# Editing a minibinder against a Xenorhabdus DUF306 domain-containing protein

Target, the DUF306 domain-containing protein from Xenorhabdus: MKKAIPLVVATLLLTACQSSGVNATGNVSVRDLKNHHFALVSVNSEEVSNKEDSKLSIAFDERMGISGAMCNSFGGISKLKNNILTVKILNNSRIYCINERLNQWDNVLIEMLTKGAKVSLIGKQLTLVNGKNTLVYILRDLDQ

Starting minibinder: MKGFLFKYEDKDGKERYNEVLFSDEVDDEEEIKEALDYVKKYMKDNGYKLKKLKFIDNPEDYDDVVDFVLSVRQ

All structures and binding outcomes described here were computed predictions, not measurements.

## 1. V20->T/K52->E

Variant V20->T/K52->E had far higher predicted target affinity than the starting design. On the binder's second strand, V20 had rested against target N91, whereas the similarly sized threonine hydrogen-bonded to it. The pose shifted, bringing binder E25 against target K88 and breaking the bond from binder N18 to target N91. Position 52, on the third strand, made no lasting contact either way. The new hydroxyl was a plausible cause, though the edits were not separated. Both were carried forward.

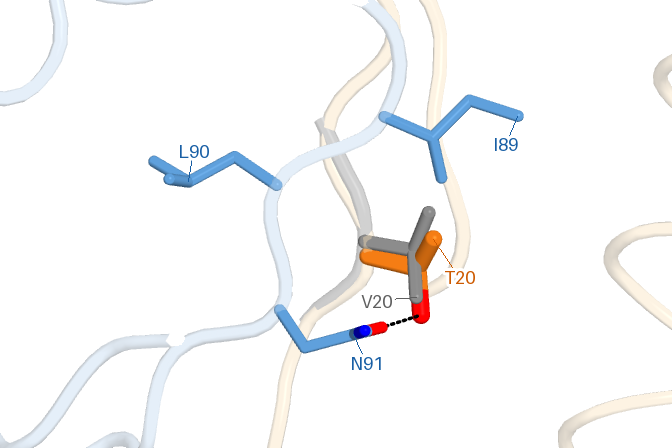
V20->T beside target I89, L90 and N91, with the old side chain gray, the new one orange and target residues blue. These views use one predicted model apiece and draw its polar contacts as dashes; some don't hold up in repeat predictions, and the text doesn't count them.

## 2. E19->M/Y38->N/Y62->F

In the E19->M/Y38->N/Y62->F variant, predicted recognition of the target was poorer than in the best design so far. Methionine kept the second strand's backbone pairing with target N92 but lost glutamate's additional hydrogen bond to it and the salt bridge to target R94, a likely cost. Helix position 38 lost a faint contact with target N91, and loop residue F62 met target N107. The edits were dropped.

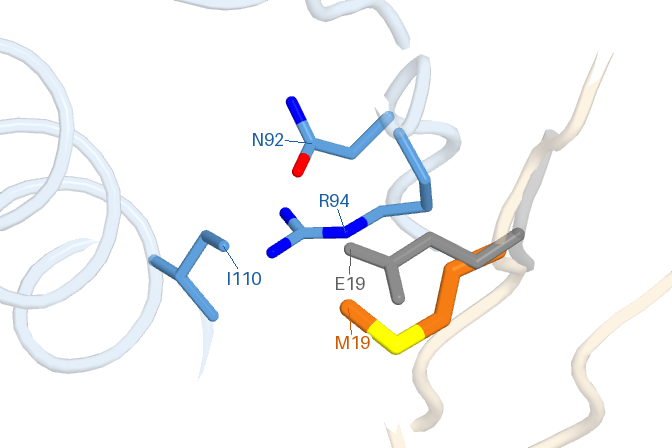
E19->M with target N92, R94 and I110.

## 3. D24->Y/E31->W

The D24->Y/E31->W variant was predicted to lose much of its affinity and was discarded. Binder loop residue D24 and helix residue E31 had formed salt bridges with target K115 and K88, respectively. Aromatic rings cannot supply those charges, which may explain the loss, but the variant could not be placed reliably.

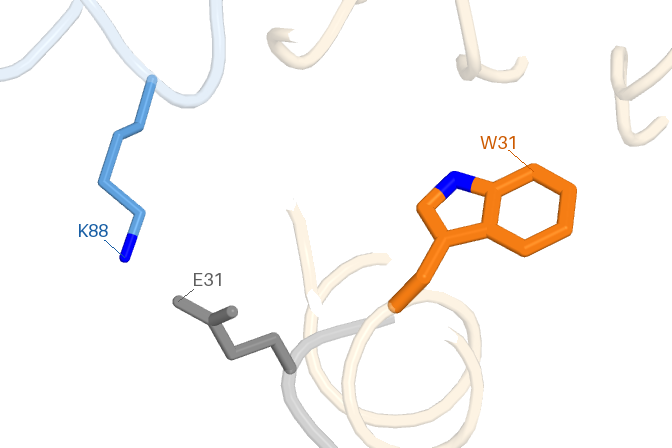
E31->W near target K88, with the variant laid onto the earlier design's pose.

## 4. V39->K/N58->G

Variant V39->K/N58->G had predicted affinity similar to the best design so far. On the binder's first helix, V39 had made no stable contact, while the longer lysine hydrogen-bonded to target N91. Loop position 58 stayed out of the interface. Binder N18 gained a bond to the backbone of target N92 as binder S23 lost one to that of target K88, perhaps an even trade. This design was not adopted.

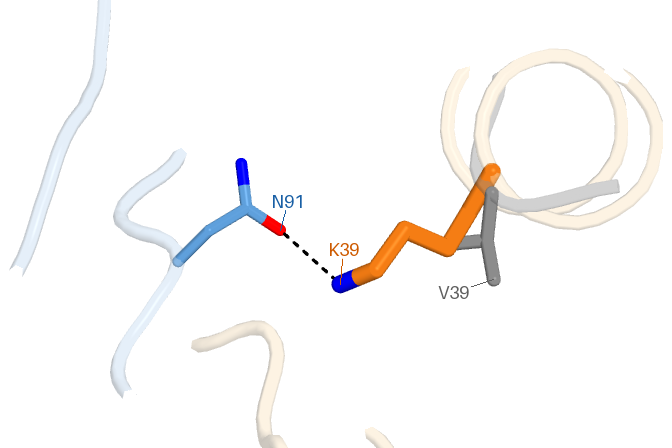
V39->K with target N91.

## 5. Y17->Q/E31->Y

In the Y17->Q/E31->Y variant, modelled recognition was far poorer, and neither edit was kept. No dependable pose emerged. Binder strand residue Y17 had paired with target R94 through its backbone, as glutamine could in principle also do. Suspicion therefore fell on removing the salt bridge from binder E31 to target K88, although tyrosine may have helped support the strand.

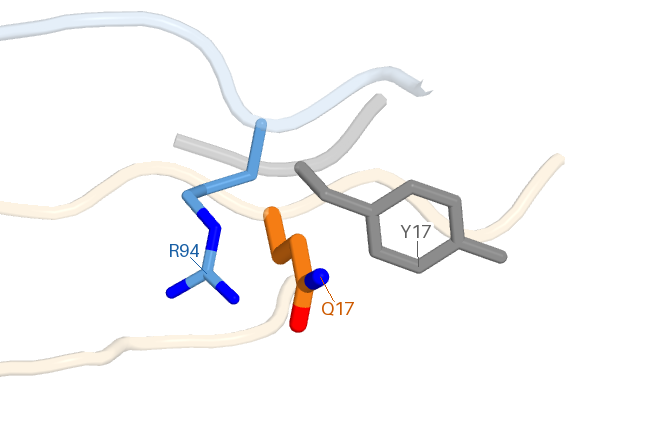
Y17->Q with target R94.

## 6. N18->L/E19->R/F22->E

The N18->L/E19->R/F22->E variant suffered a large loss of predicted affinity and was set aside. Along the binder's second strand, N18 had touched target N92 and S93, E19 had paired with target R94, and F22 had covered target I89. The new arrangement was uncertain, but arginine facing arginine and a charge beside isoleucine were both plausible penalties.

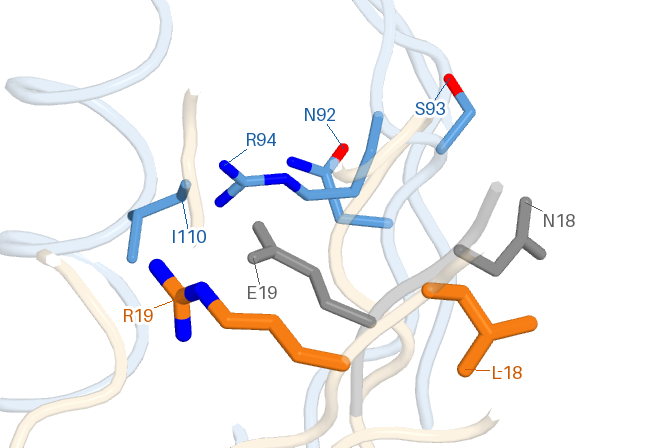
E19->R and N18->L near target N92, S93 and R94, laid onto the earlier design's pose.

## 7. F22->I/E25->D

For variant F22->I/E25->D, computed affinity was about level with the best design so far. The smaller I22 left target I89 and only grazed target K88, while the shorter loop residue D25 lost contact with that lysine. Other contacts rearranged, and gains such as a salt bridge from binder E34 to target K88 may have offset the losses. The edits were not retained.

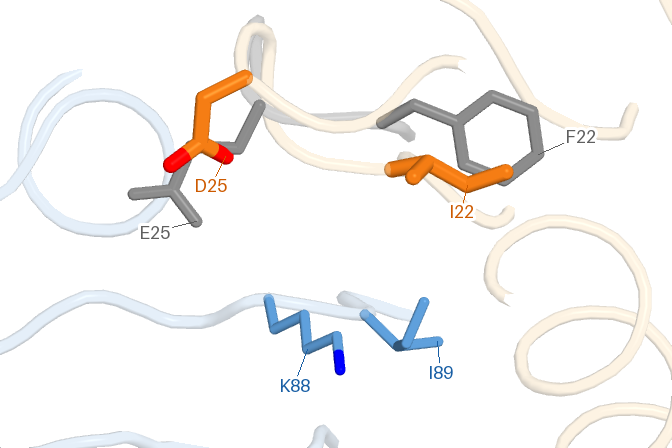
F22->I and E25->D with target K88 and I89.

## 8. N18->F/E19->Q/D64->S

In the N18->F/E19->Q/D64->S variant, predicted recognition was poorer, so the edits were dropped. Binder F18 lay against target N91 and N92, and loop position 64 made no lasting contact. Binder Q19 hydrogen-bonded to target N92 and R94 but, being neutral, formed no salt bridge. As in design 2, this suggested that the charge itself mattered.

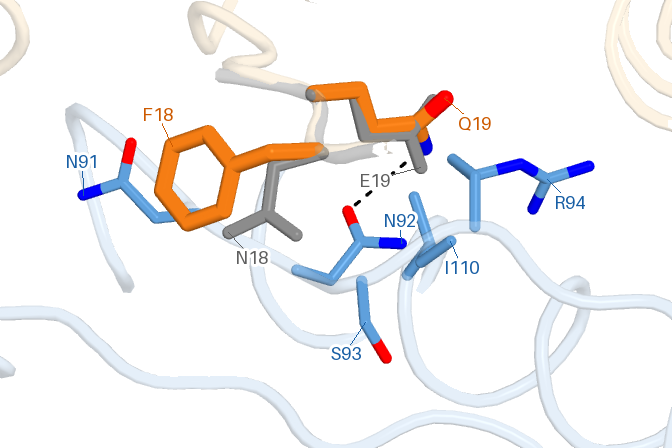
E19->Q and N18->F with target N91, N92, S93 and R94.

## 9. T20->M/S23->E

The T20->M/S23->E variant lost predicted affinity heavily and was not kept. Methionine removed the hydroxyl that had bonded to target N91. Binder S23, in the loop after the second strand, had bonded to the backbone of target K88 and nestled against target T114, where glutamate may have been too long. Without a trustworthy pose, both explanations remained tentative.

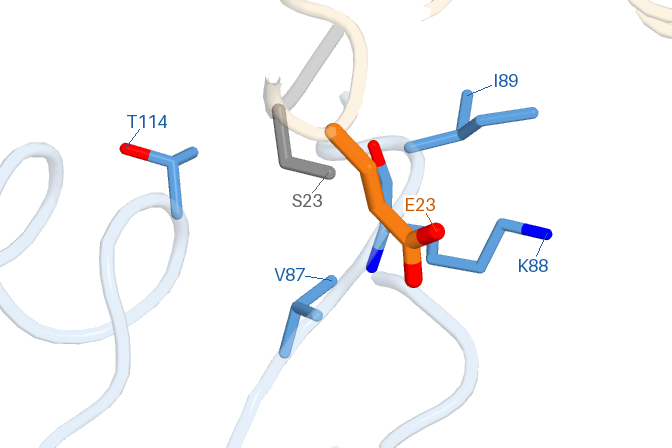
S23->E near target V87, K88, I89 and T114, laid onto the earlier design's pose.

## 10. E19->Q/T20->V

Variant E19->Q/T20->V had far lower predicted affinity than the best design so far and was discarded. Backbone pairing with target N92 survived, but the salt bridge to target R94 disappeared, and valine merely touched target N91. Binder L21 also lost contact with target I110. Both replacements roughly preserved side-chain shape, suggesting that this stretch needed polar complementarity as well as fit.

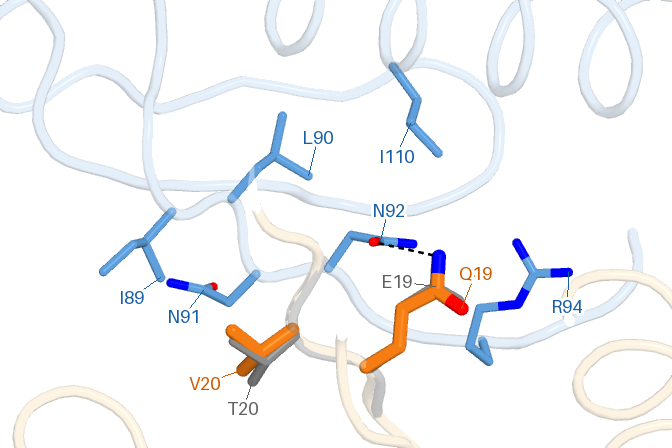
E19->Q and T20->V with target N91, N92, R94 and neighbouring residues.

## 11. T20->V/S23->V

In the T20->V/S23->V variant, computed recognition was far poorer, and the design was abandoned. The edits removed hydroxyls that had bonded to target N91 and the backbone of target K88. Branching at position 23 may also have crowded the binder's loop, though no reliable complex was available to show it.

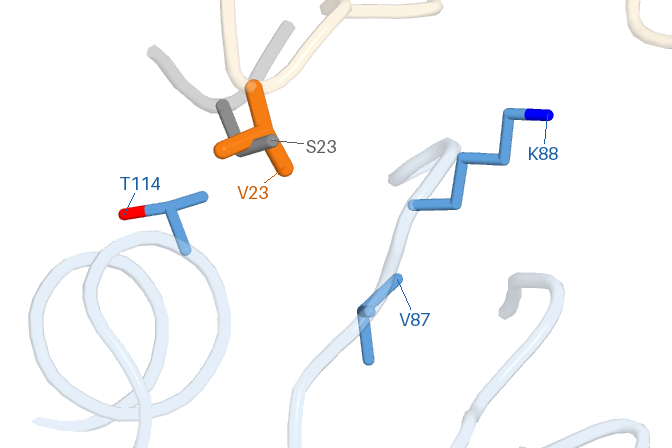
S23->V with target V87, K88 and T114.

## 12. M1->R/Y17->V/S23->L

The M1->R/Y17->V/S23->L variant showed a steep fall in predicted affinity and was dropped. The binder's terminal M1 had leaned on target T114, as had S23, while Y17 had paired with target R94. The variant's placement was unresolved. Again a larger residue at position 23 accompanied a large loss, consistent with limited room, but other edits had always come with it.

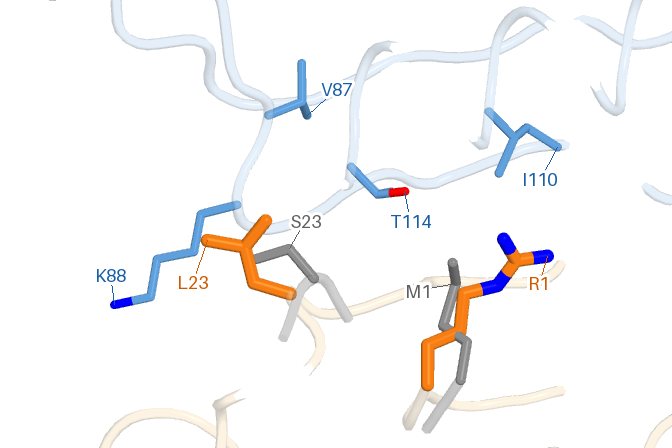
S23->L and M1->R with target V87, K88, I110 and T114.

## 13. V39->K/I56->F

Variant V39->K/I56->F had higher predicted affinity than the best design so far, and both edits were carried forward. Binder K39 again hydrogen-bonded to target N91, while position 56, on the third strand, stayed out of the interface. The contact changes matched those of design 4, which had brought no gain, so they did not explain the result. The partner edits may have made the difference through the binder's own fold.

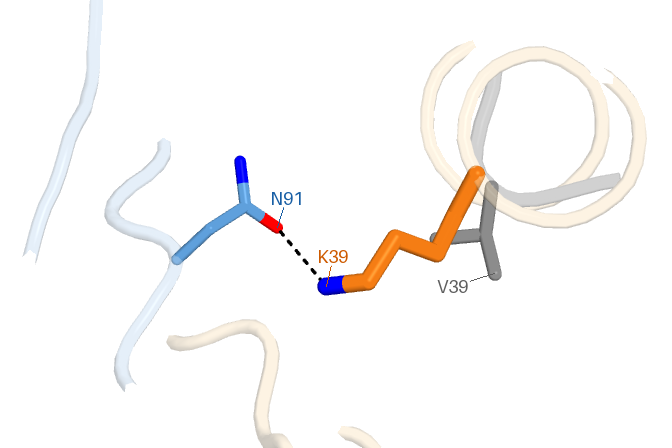
V39->K beside target N91.

## 14. E25->Q/Y62->F

In the E25->Q/Y62->F variant, predicted recognition was intact but no better, and the edits were not adopted. Binder E25 had rested on target K88, whereas glutamine only brushed target T86 and K88. Position 62 skimmed target R94 with or without its hydroxyl. Neither the charge nor the hydroxyl of these loop residues seemed important.

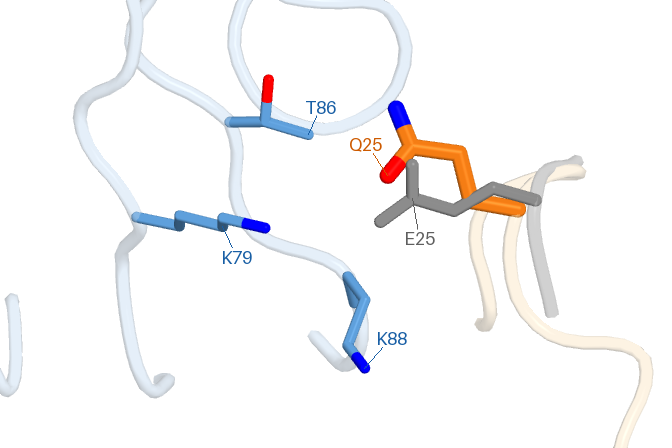
E25->Q with target K79, T86 and K88.

## 15. E19->V/E31->F

The E19->V/E31->F variant was predicted to lose a great deal of affinity and was discarded. Binder V19 still lay against target N92 and R94, and F31 met target I89, which binder A35 no longer touched. The salt bridges to target R94 and K88 were gone, and nonpolar packing apparently could not replace them.

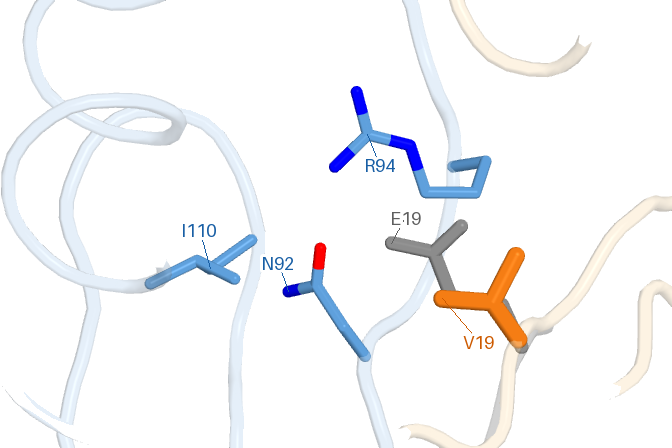
E19->V with target N92, R94 and I110.

## 16. I32->M/K33->F/D64->I

Variant I32->M/K33->F/D64->I had higher predicted affinity than the best design so far, and its edits were kept. Binder positions 32 and 33, on the first helix, and 64, in a loop, made no stable target contact before or after. The contacts thus left the gain unexplained, and no single edit could be credited.

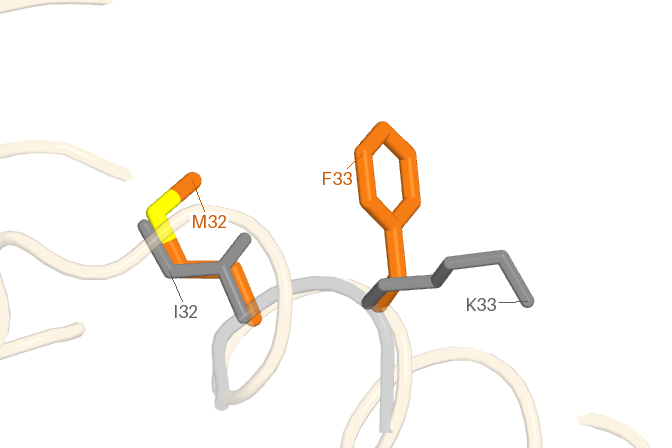
I32->M and K33->F, with no target residue close enough to be drawn.

## The final design and what the target wants

Design 16 was the best overall, carrying V20->T/I32->M/K33->F/V39->K/K52->E/I56->F/D64->I. Its predicted affinity was far above the starting design's, and its interface was modelled with confidence.

Final minibinder: MKGFLFKYEDKDGKERYNETLFSDEVDDEEEMFEALDYKKKYMKDNGYKLKELKFFDNPEDYDIVVDFVLSVRQ

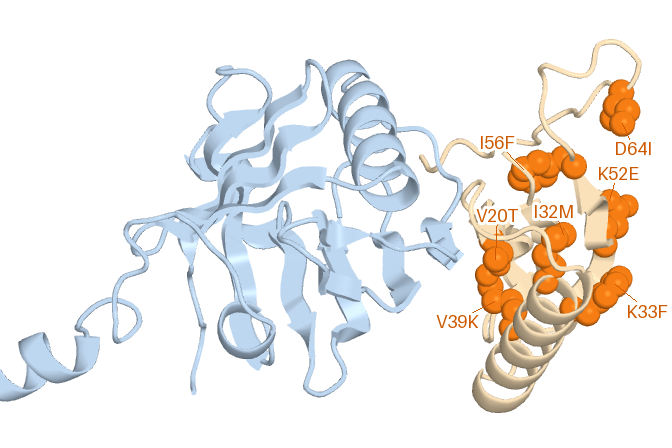
The whole final complex, with the target pale blue, the binder pale orange and side chains that differ from the start as orange spheres.

The predictions favored a binder whose residues 17 to 23 paired backbone to backbone with target K88, L90, N92 and R94. On that framework, they favored glutamate at binder positions 19 and 31, facing target R94 and K88, and threonine at 20 to hydrogen-bond with target N91. Binder K39 reached the same asparagine, though its own benefit was not established. A small serine at 23 suited the space by target K88 and T114. Nonpolar contacts came from binder L21 against target I110 and binder F22 and A35 against target I89.

The predictions disfavored designs that removed the negative charge at binder position 19 or 31, lost the hydroxyl at 20, or enlarged 23, although each lesson came from combined edits. Conservative changes at 22, 25 and 62 were tolerated, and edits outside the interface could also raise predicted affinity.